# Side-chain requirements for a minibinder against an extensin family protein

A protein surface that mixes nonpolar and charged side chains poses a double problem: a partner must exclude water from the former without leaving the latter buried and uncompensated. The site considered here, on an extensin family protein from Roseobacteraceae, is such a surface, formed by helices and neighbouring loops. A 71-residue minibinder meets it with two helices.

Target sequence, possibly a single domain of the protein: MAALTDLGVTFVTGDPITEAEDRDCGMVNPVTITEIATGVDLEPDATLRCSTALAAARWVADAVGPFSQKLGDRGRLVGLDNGTAYLCRPRADGETSEHAFGNALDIMAFRFERGDPIPVQPRGGDGTIEESFQRAVRSAACLDFTTVLGPGSDPDHRDHLHLDVKWRENGFRICQ

Starting binder sequence: NKALEEIRRKIDEIEIVLGERLDEVGKAEGAGASHAVLEQAKSNFRKAFKVYAKFHERHVELIKEDRRRNQ

Here is the predicted structure of the unmutated complex.
């Protein structure tokens, strides 16, 4: 908790979450995040395990924030659009999603003081600033998250970055 | 624009290095390495990432210059 505060995260701790009808869902120490860094909102608010929140906060502090400052005409980063955080739903193949443990966060877009947001979307290699930014923040996420998926990974990830902290034997990471 | 092509090639090359450094982080984690060994692997990734960040900054500058020349 102190590490989140040191990174400028605005959050509320909650009681353990359990699901009476699905014991695989839930988390013991949820945090609900309204700002992922000072002046950077996370909309809608995201409920996550503390370790996942910390990974997201480090990613924003070390990469998203600094790279956003290099864009010029947009001003400061003011928000990230959250697609999904905690969600108690099985995957289609019957396996429990990392979202069901509060281990995953989907990011749909980056918002700025001025100008258009940068949505996460397929990028065609046109060499735009938006493509350069999306590529940079996605690459950086691979240090903080053990699974990074997005446009080009599969059809389900065309419009967001999927970021999770899934533990894998032997330290295997997915960085796509 | 030759400068744009060159910086994009450098970014492609440094991304290969980032992947290699990330593999080293994963190996250290999977082996249960000491805090010092794991932090060294992460530091090596961060060093490569600083180079990537400089190339990204240059890439943005060159895109802006190209837009001005084509006005």
């Amino acid at each position: 908790m102190a590490a989140l505060t040191d990174l400028g995260v605005t959050f509320v701790t909650g009681d353990p979450i359990t699901e009476a009808e699905d014991r695989d869902c839930g988390m013991v120490n949820p945090v609900t995040i309204t700002e992922i860094a000072t002046g950077v909102d996370l909309e809608p608010d995201a409920t996550l395990r503390c370790s996942t929140a910390l990974a997201a906060a480090r990613w924003v502090a070390d990469a998203v924030g600094p790279f956003s400052q290099k864009l010029g005409d947009r001003g400061r980063l003011v928000g990230l659009d959250n697609g999904t955080a905690y969600l108690c739903r099985p995957r289609a193949d019957g396996e429990t999603s990392e979202h069901a443990f509060g281990n995953a966060l989907d990011i749909m877009a980056f918002r700025f003081e001025r100008g258009d947001p940068i949505p996460v979307q397929p990028r065609g290699g046109d060499g735009t600033i938006e493509e350069s930014f999306q590529r940079a923040v996605r690459s950086a996420a691979c240090l903080d998250f053990t699974t990074v998926l997005g446009p080009g990974s599969d059809p389900d990830h065309r419009d967001h970055l999927h970021l999770d902290v899934k533990w894998r034997e032997n330290g295997f990471r997915i960085c796509q | 624009n030759k400068a744009l092509e060159e910086i994009r090639r450098k970014i492609d090359e440094i991304e290969i290095v980032l992947g290699e450094r990330l593999d080293e982080v994963g190996k250290a984690e999977g082996a249960g390495a000491s805090h010092a060994v794991l932090e060294q692997a992460k530091s090596n990734f961060r060093k490569a990432f600083k180079v990537y960040a400089k190339f990204h900054e240059r890439h943005v500058e060159l895109i802006k210059e190209d837009r001005r020349r084509n006005q």

All structures and binding outcomes below are computed predictions, with no experimental measurement behind them. Each round compares one substitution in the binder with the baseline, the best design up to that point.

## 1. V60P

With V60P, in helix 2, the design is predicted to bind far more weakly. The original valine rests against target Ile129, whereas the variant cannot be placed reliably on the target. Proline lacks a backbone amide hydrogen and probably distorts the helix.

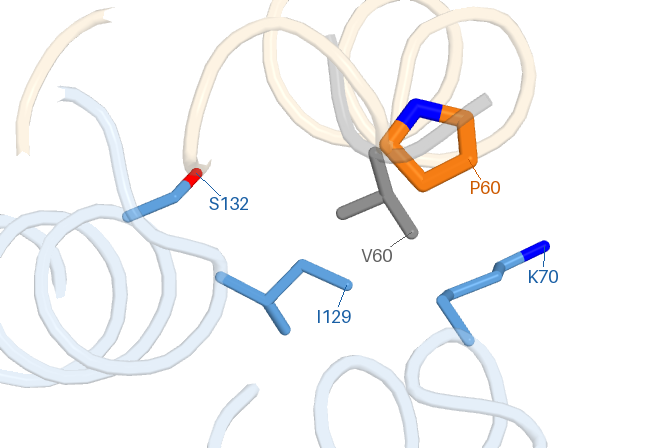
V60P, overlaid on the earlier design's position, with the old side chain in gray, the new in orange, and target Lys70, Ile129 and Ser132 in blue. Throughout, dashed lines are the polar contacts of just the one model drawn; the discussion ignores those that don't recur across predictions.

## 2. L22H

L22H, in helix 1, gives a poorer predicted binder. Leucine lies against target Cys142, Arg173 and Cys175; histidine keeps these neighbours and adds a hydrogen bond to the Cys142 backbone. That bond may not repay the cost of removing a polar ring from water, and leucine stays.

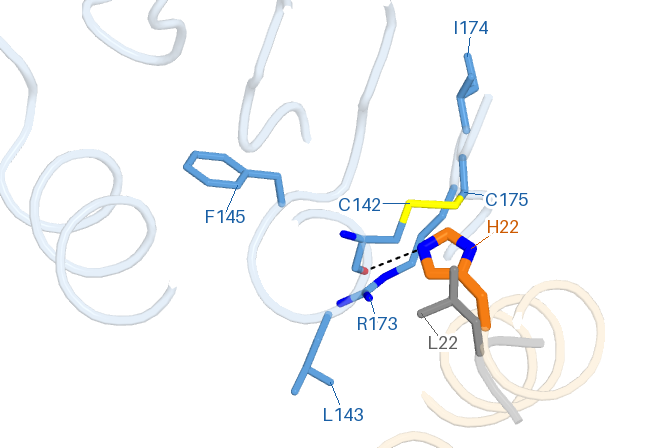
L22H beside target Cys142, Leu143, Arg173 and Cys175.

## 3. K64Y

K64Y, in helix 2, leaves predicted binding about the same. Both residues hydrogen-bond to the backbone of target Leu71 and touch Ile129, and tyrosine also reaches Gly72. The preserved contacts may explain the tolerance, and the baseline keeps its lysine.

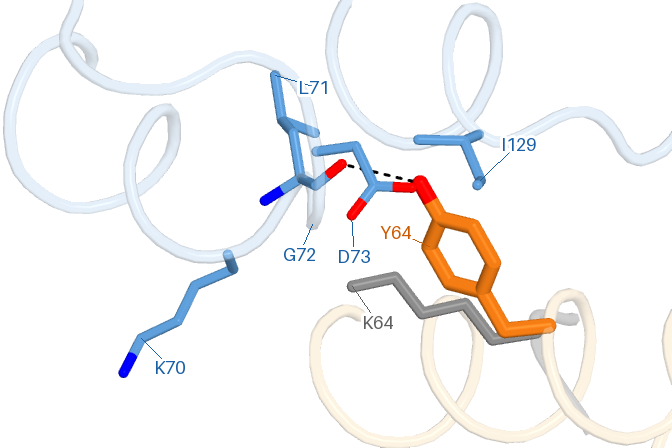
K64Y with target Leu71, Gly72, Asp73 and Ile129.

## 4. G26Q

The predicted effect of G26Q, in helix 1, is neutral. Glycine only grazes the target loop at Asn170, Gly171 and Arg173. Glutamine settles against Gly171 and Phe172 and hydrogen-bonds to the Arg173 backbone, but immobilizing a flexible side chain may offset these gains. It is not adopted.

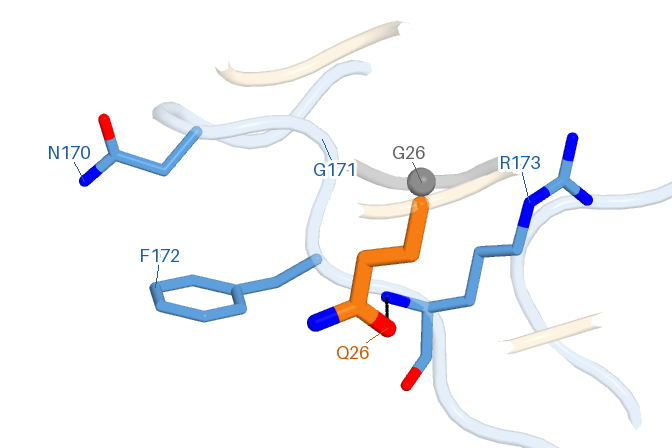
G26Q next to target Asn170, Gly171, Phe172 and Arg173.

## 5. G26Y

G26Y is expected to make a much weaker binder. Where glycine skirted the target loop, tyrosine leaves no dependable model of the complex. Since glutamine is tolerated, the difficulty is probably the bulk and rigidity of the ring, not a strict need for glycine.

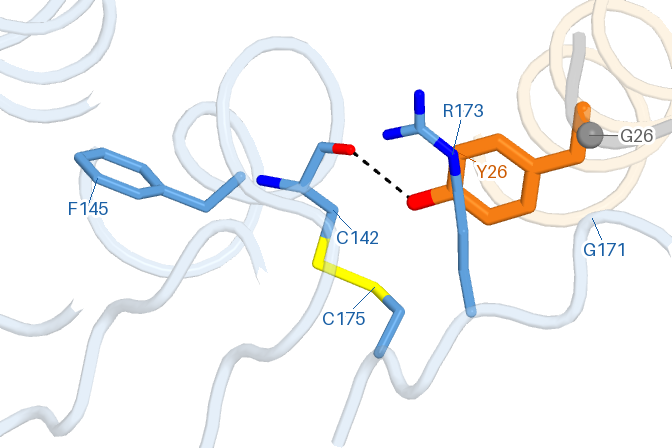
G26Y with target Cys142, Phe145, Gly171, Arg173 and Cys175.

## 6. Y52P

Y52P, in helix 2, has a negative predicted effect. Tyrosine contacts target Phe67 and Ala136 and hydrogen-bonds to the Ala136 backbone; the placement of the proline variant is uncertain. Loss of the side chain and distortion of the helix could both contribute. The starting design remains the baseline.

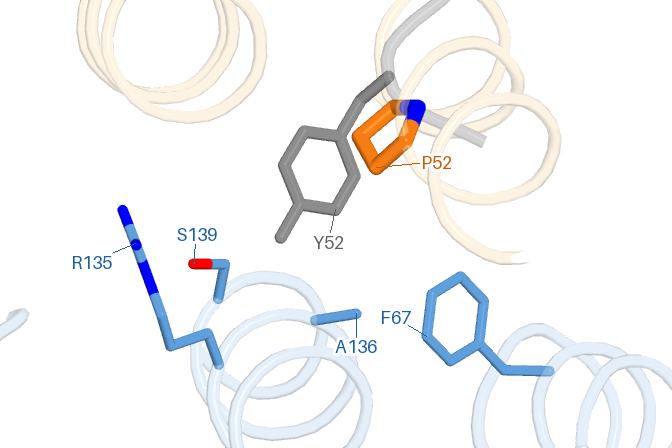
Y52P near target Phe67, Arg135, Ala136 and Ser139.

## 7. F45M

After F45M, in helix 2, the design is predicted to bind far more tightly. Methionine meets target Leu143 just as phenylalanine does, so the differences lie nearby. Binder Leu18 and Leu22 now reach Leu143, and binder Glu15 hydrogen-bonds to target Ser139, while binder Leu22 and Arg46 lose contact with Cys175 and Leu143, respectively. A slimmer, flexible side chain plausibly lets helix 1 fit the target better. F45M enters the baseline.

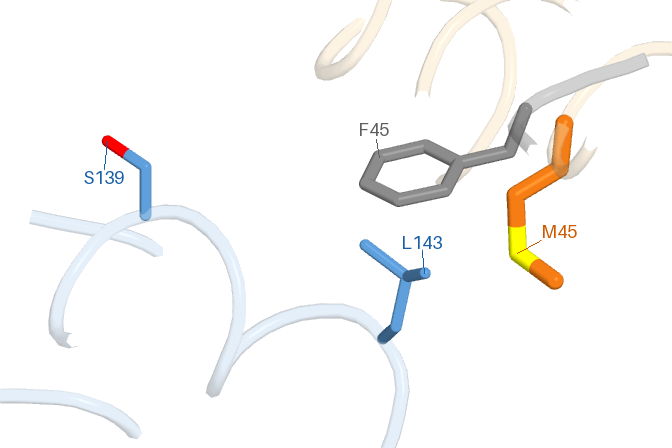
F45M beside target Ser139 and Leu143.

## 8. F49R

F49R, one turn further along helix 2, yields a poorer predicted binder. Phenylalanine touches target Phe67, Ala140 and Leu143. Arginine gives up Phe67 but forms salt bridges with target Asp62 and Asp144 and a hydrogen bond to the Ala140 backbone. Binder Leu18 and Leu22 also withdraw from Leu143. The new ion pairs apparently fail to compensate for placing a charge on a nonpolar patch.

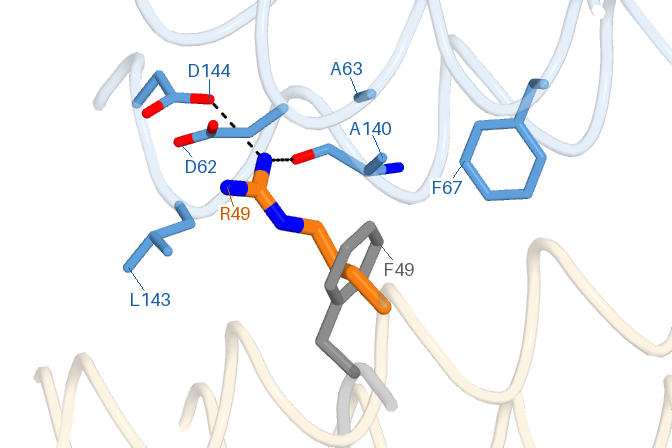
F49R among target Asp62, Phe67, Ala140, Leu143 and Asp144.

## 9. E57K

The E57K variant, altered in helix 2, is predicted to bind more weakly. Glutamate forms a salt bridge with target Lys70. Lysine stays in contact with that residue but brings like charges together, which is the likely source of the penalty.

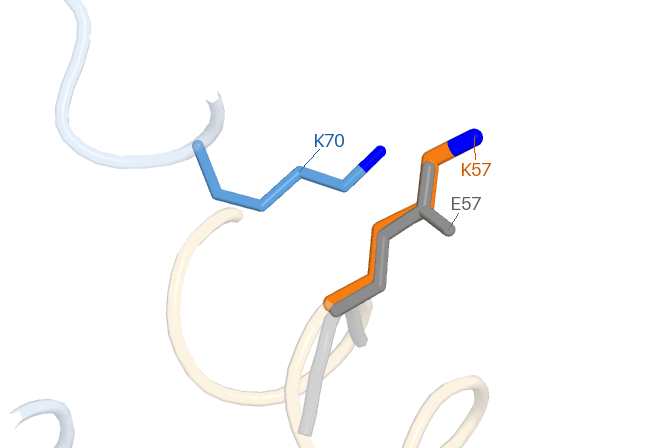
E57K opposite target Lys70.

## 10. E57I

For E57I, the predicted effect is strongly negative. Isoleucine still touches target Lys70 but cannot pair with its charge, and binder Tyr52, Val60 and Ile63 lose contacts with target Phe67, Lys70 and Thr128, respectively. Both replacements of Glu57 suggest that its salt bridge matters, although charge alone does not explain why isoleucine fares worse than lysine. Glutamate is retained.

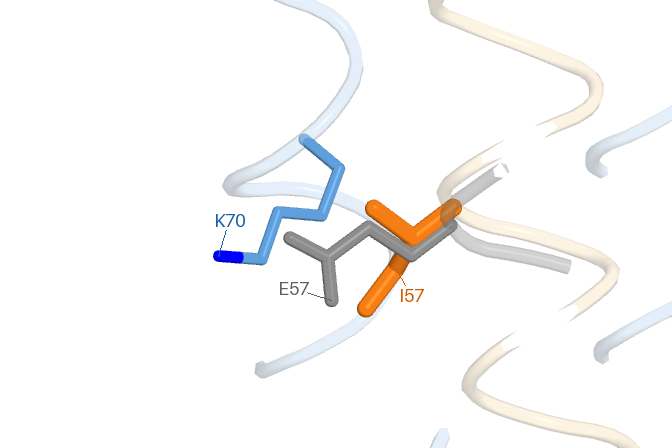
E57I alongside target Lys70.

## 11. E15D

E15D, in helix 1, makes no appreciable difference to predicted binding. Aspartate is shorter by a methylene group yet preserves the salt bridge with target Arg135 and the hydrogen bond to Ser139. Either acid seems able to reach these partners, and the baseline is unchanged.

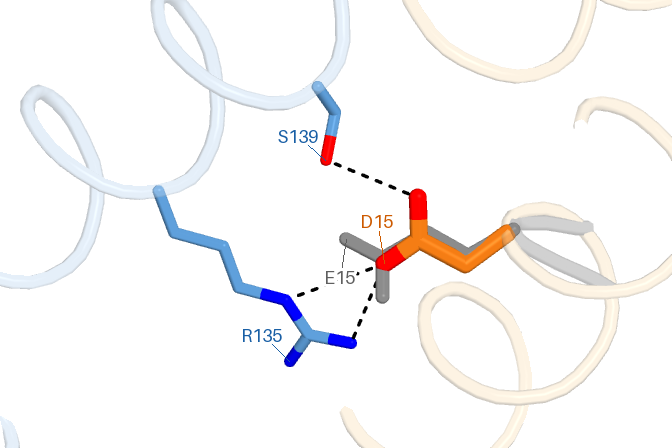
E15D with target Arg135 and Ser139.

## 12. L18E

L18E, also in helix 1, is expected to give a weaker binder. The leucine contact with target Leu143 is replaced by a hydrogen bond to Ser139. At the same time, binder Glu15 loses its own bond to that serine and binder Leu22 leaves Leu143. The variant thus appears to sacrifice nonpolar contact merely to exchange one hydrogen bond for another.

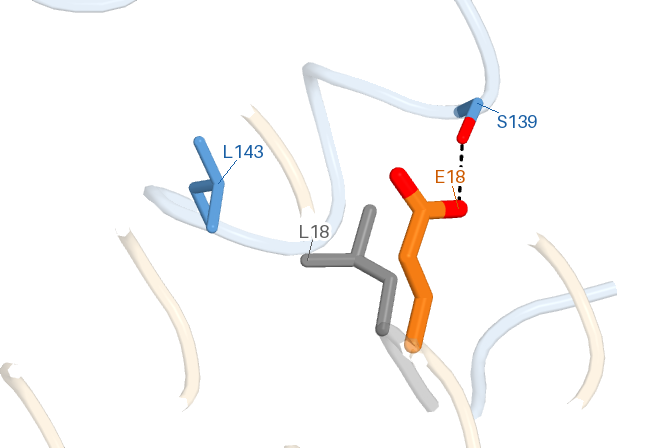
L18E near target Ser139 and Leu143.

## 13. H56F

H56F, in helix 2, produces a better predicted binder. Histidine sits against target Phe67, Ser132 and Ala136 and hydrogen-bonds to the serine. Phenylalanine forfeits that bond but keeps those neighbours and extends to Lys70 and Phe133. A nonpolar ring probably suits a recess bordered by the target's own phenylalanines, and it is easier to desolvate than histidine. H56F is carried forward with F45M.

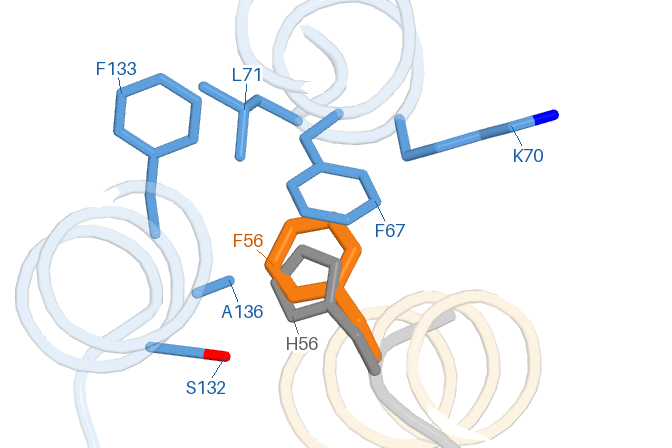
H56F among target Phe67, Lys70, Ser132, Phe133 and Ala136.

## 14. F56M

With F56M, the design is predicted to bind much more weakly. Methionine retains target Ser132 and Ala136 but loses Phe67, Lys70 and Phe133. Hydrophobicity alone therefore seems insufficient: histidine and phenylalanine both present a flat ring and both reach Phe67, which this flexible chain does not. Phe56 stays in the binder.

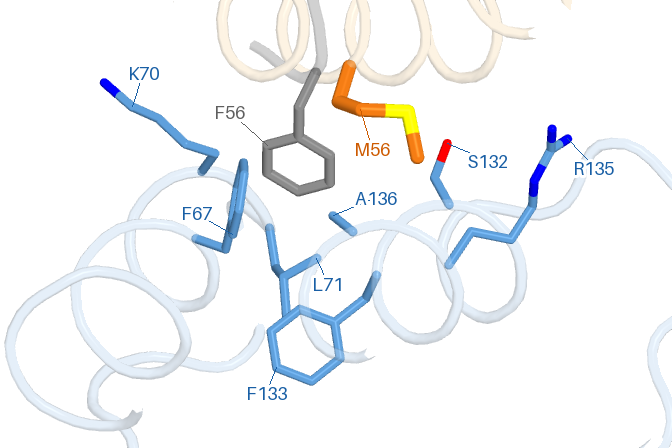
F56M with target Phe67, Lys70, Ser132, Phe133 and Ala136.

## 15. D23Q

Predicted binding is essentially unaltered by D23Q, in helix 1. Aspartate has no persistent contact with the target, and glutamine merely brushes its Phe172 and Arg173. The position appears peripheral, and the substitution is not kept.

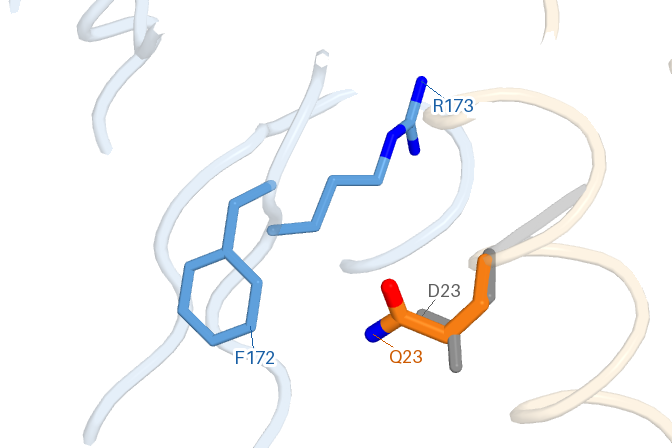
D23Q near target Phe172 and Arg173.

## 16. F49L

F49L is expected to make a stronger binder. Phenylalanine in this baseline spans target Ala63, Phe67, Ala140 and Leu143, whereas leucine touches only Ala140. Elsewhere, binder Glu15, Leu22 and Lys42 gain packing against target Arg135, Cys175 and Leu143, respectively, while binder Leu18 and Leu22 release Leu143.

These contacts do not clearly explain the gain, since several of the same shifts accompany F49R. Taken together, the variants suggest a preference for a compact, uncharged side chain. F49L joins the baseline.

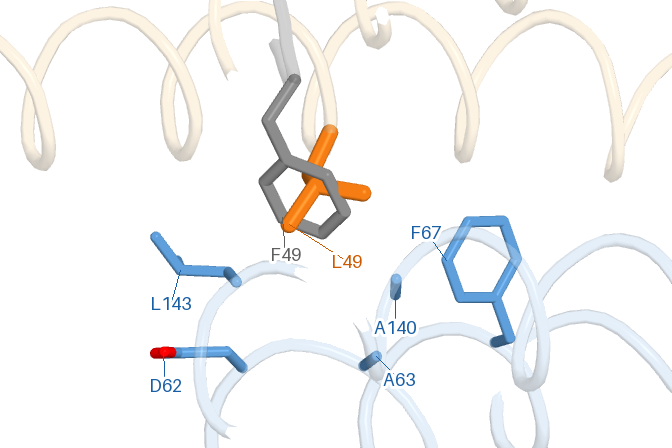
F49L beside target Ala63, Phe67, Ala140 and Leu143.

## 17. Y52F

Y52F gives a far poorer predicted binder. The ring keeps target Ala136 but trades Phe67 for Ser139; binder Arg46 also loses its salt bridge with target Asp62, and binder Lys42 its contact with Leu143. Only a hydroxyl group is removed, and it may help orient the ring. That inference is tentative, because Tyr52 forms hydrogen bonds to the target in several earlier models but shows none in this baseline. Tyrosine is retained.

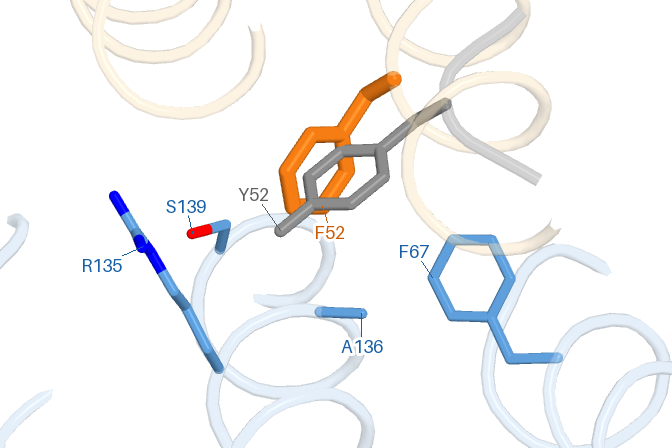
Y52F with target Phe67, Arg135, Ala136 and Ser139.

## The resulting design and the preferences of the site

The best design overall combines F45M, F49L and H56F. It is predicted to bind far more tightly than the starting design, and its interface is modelled with confidence.

Final binder sequence: NKALEEIRRKIDEIEIVLGERLDEVGKAEGAGASHAVLEQAKSNMRKALKVYAKFFERHVELIKEDRRRNQ

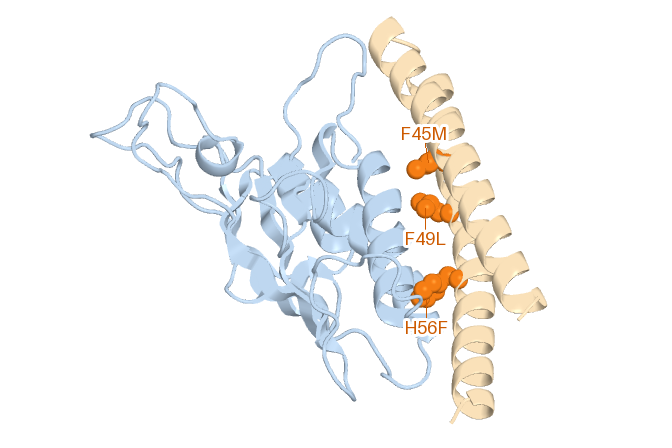
The whole final complex, with the target in pale blue, the binder in pale orange and the side chains that differ from the start as orange spheres.

The predictions favor a nonpolar face on helix 2 whose side chains are matched to the target by shape more than by size. On the binder, this means flexible Met45 against target Leu143, compact Leu49 over Ala140, and aromatic Phe56 beside Phe67 and Phe133. Position 52 favors tyrosine, hydroxyl included, next to target Phe67 and Ala136. On helix 1, leucine is preferred at positions 18 and 22 to the polar replacements tried.

Around this centre, the models favor complementary charges, most clearly binder Glu57 opposite target Lys70, while either acid serves at position 15 opposite Arg135. Binder Asp12, Glu29 and Arg46 also pair with target Arg135, Arg173 and Asp62, respectively, although their contributions are untested. Binder positions 23, 26 and 64 accept some change without predicted benefit.

The predictions argue against proline within helix 2, a bulky ring at position 26, and loss of the ring at 56 or the acid at 57. They also disfavor the polar or charged groups tried at 18, 22 and 49, even where these create new hydrogen bonds or salt bridges.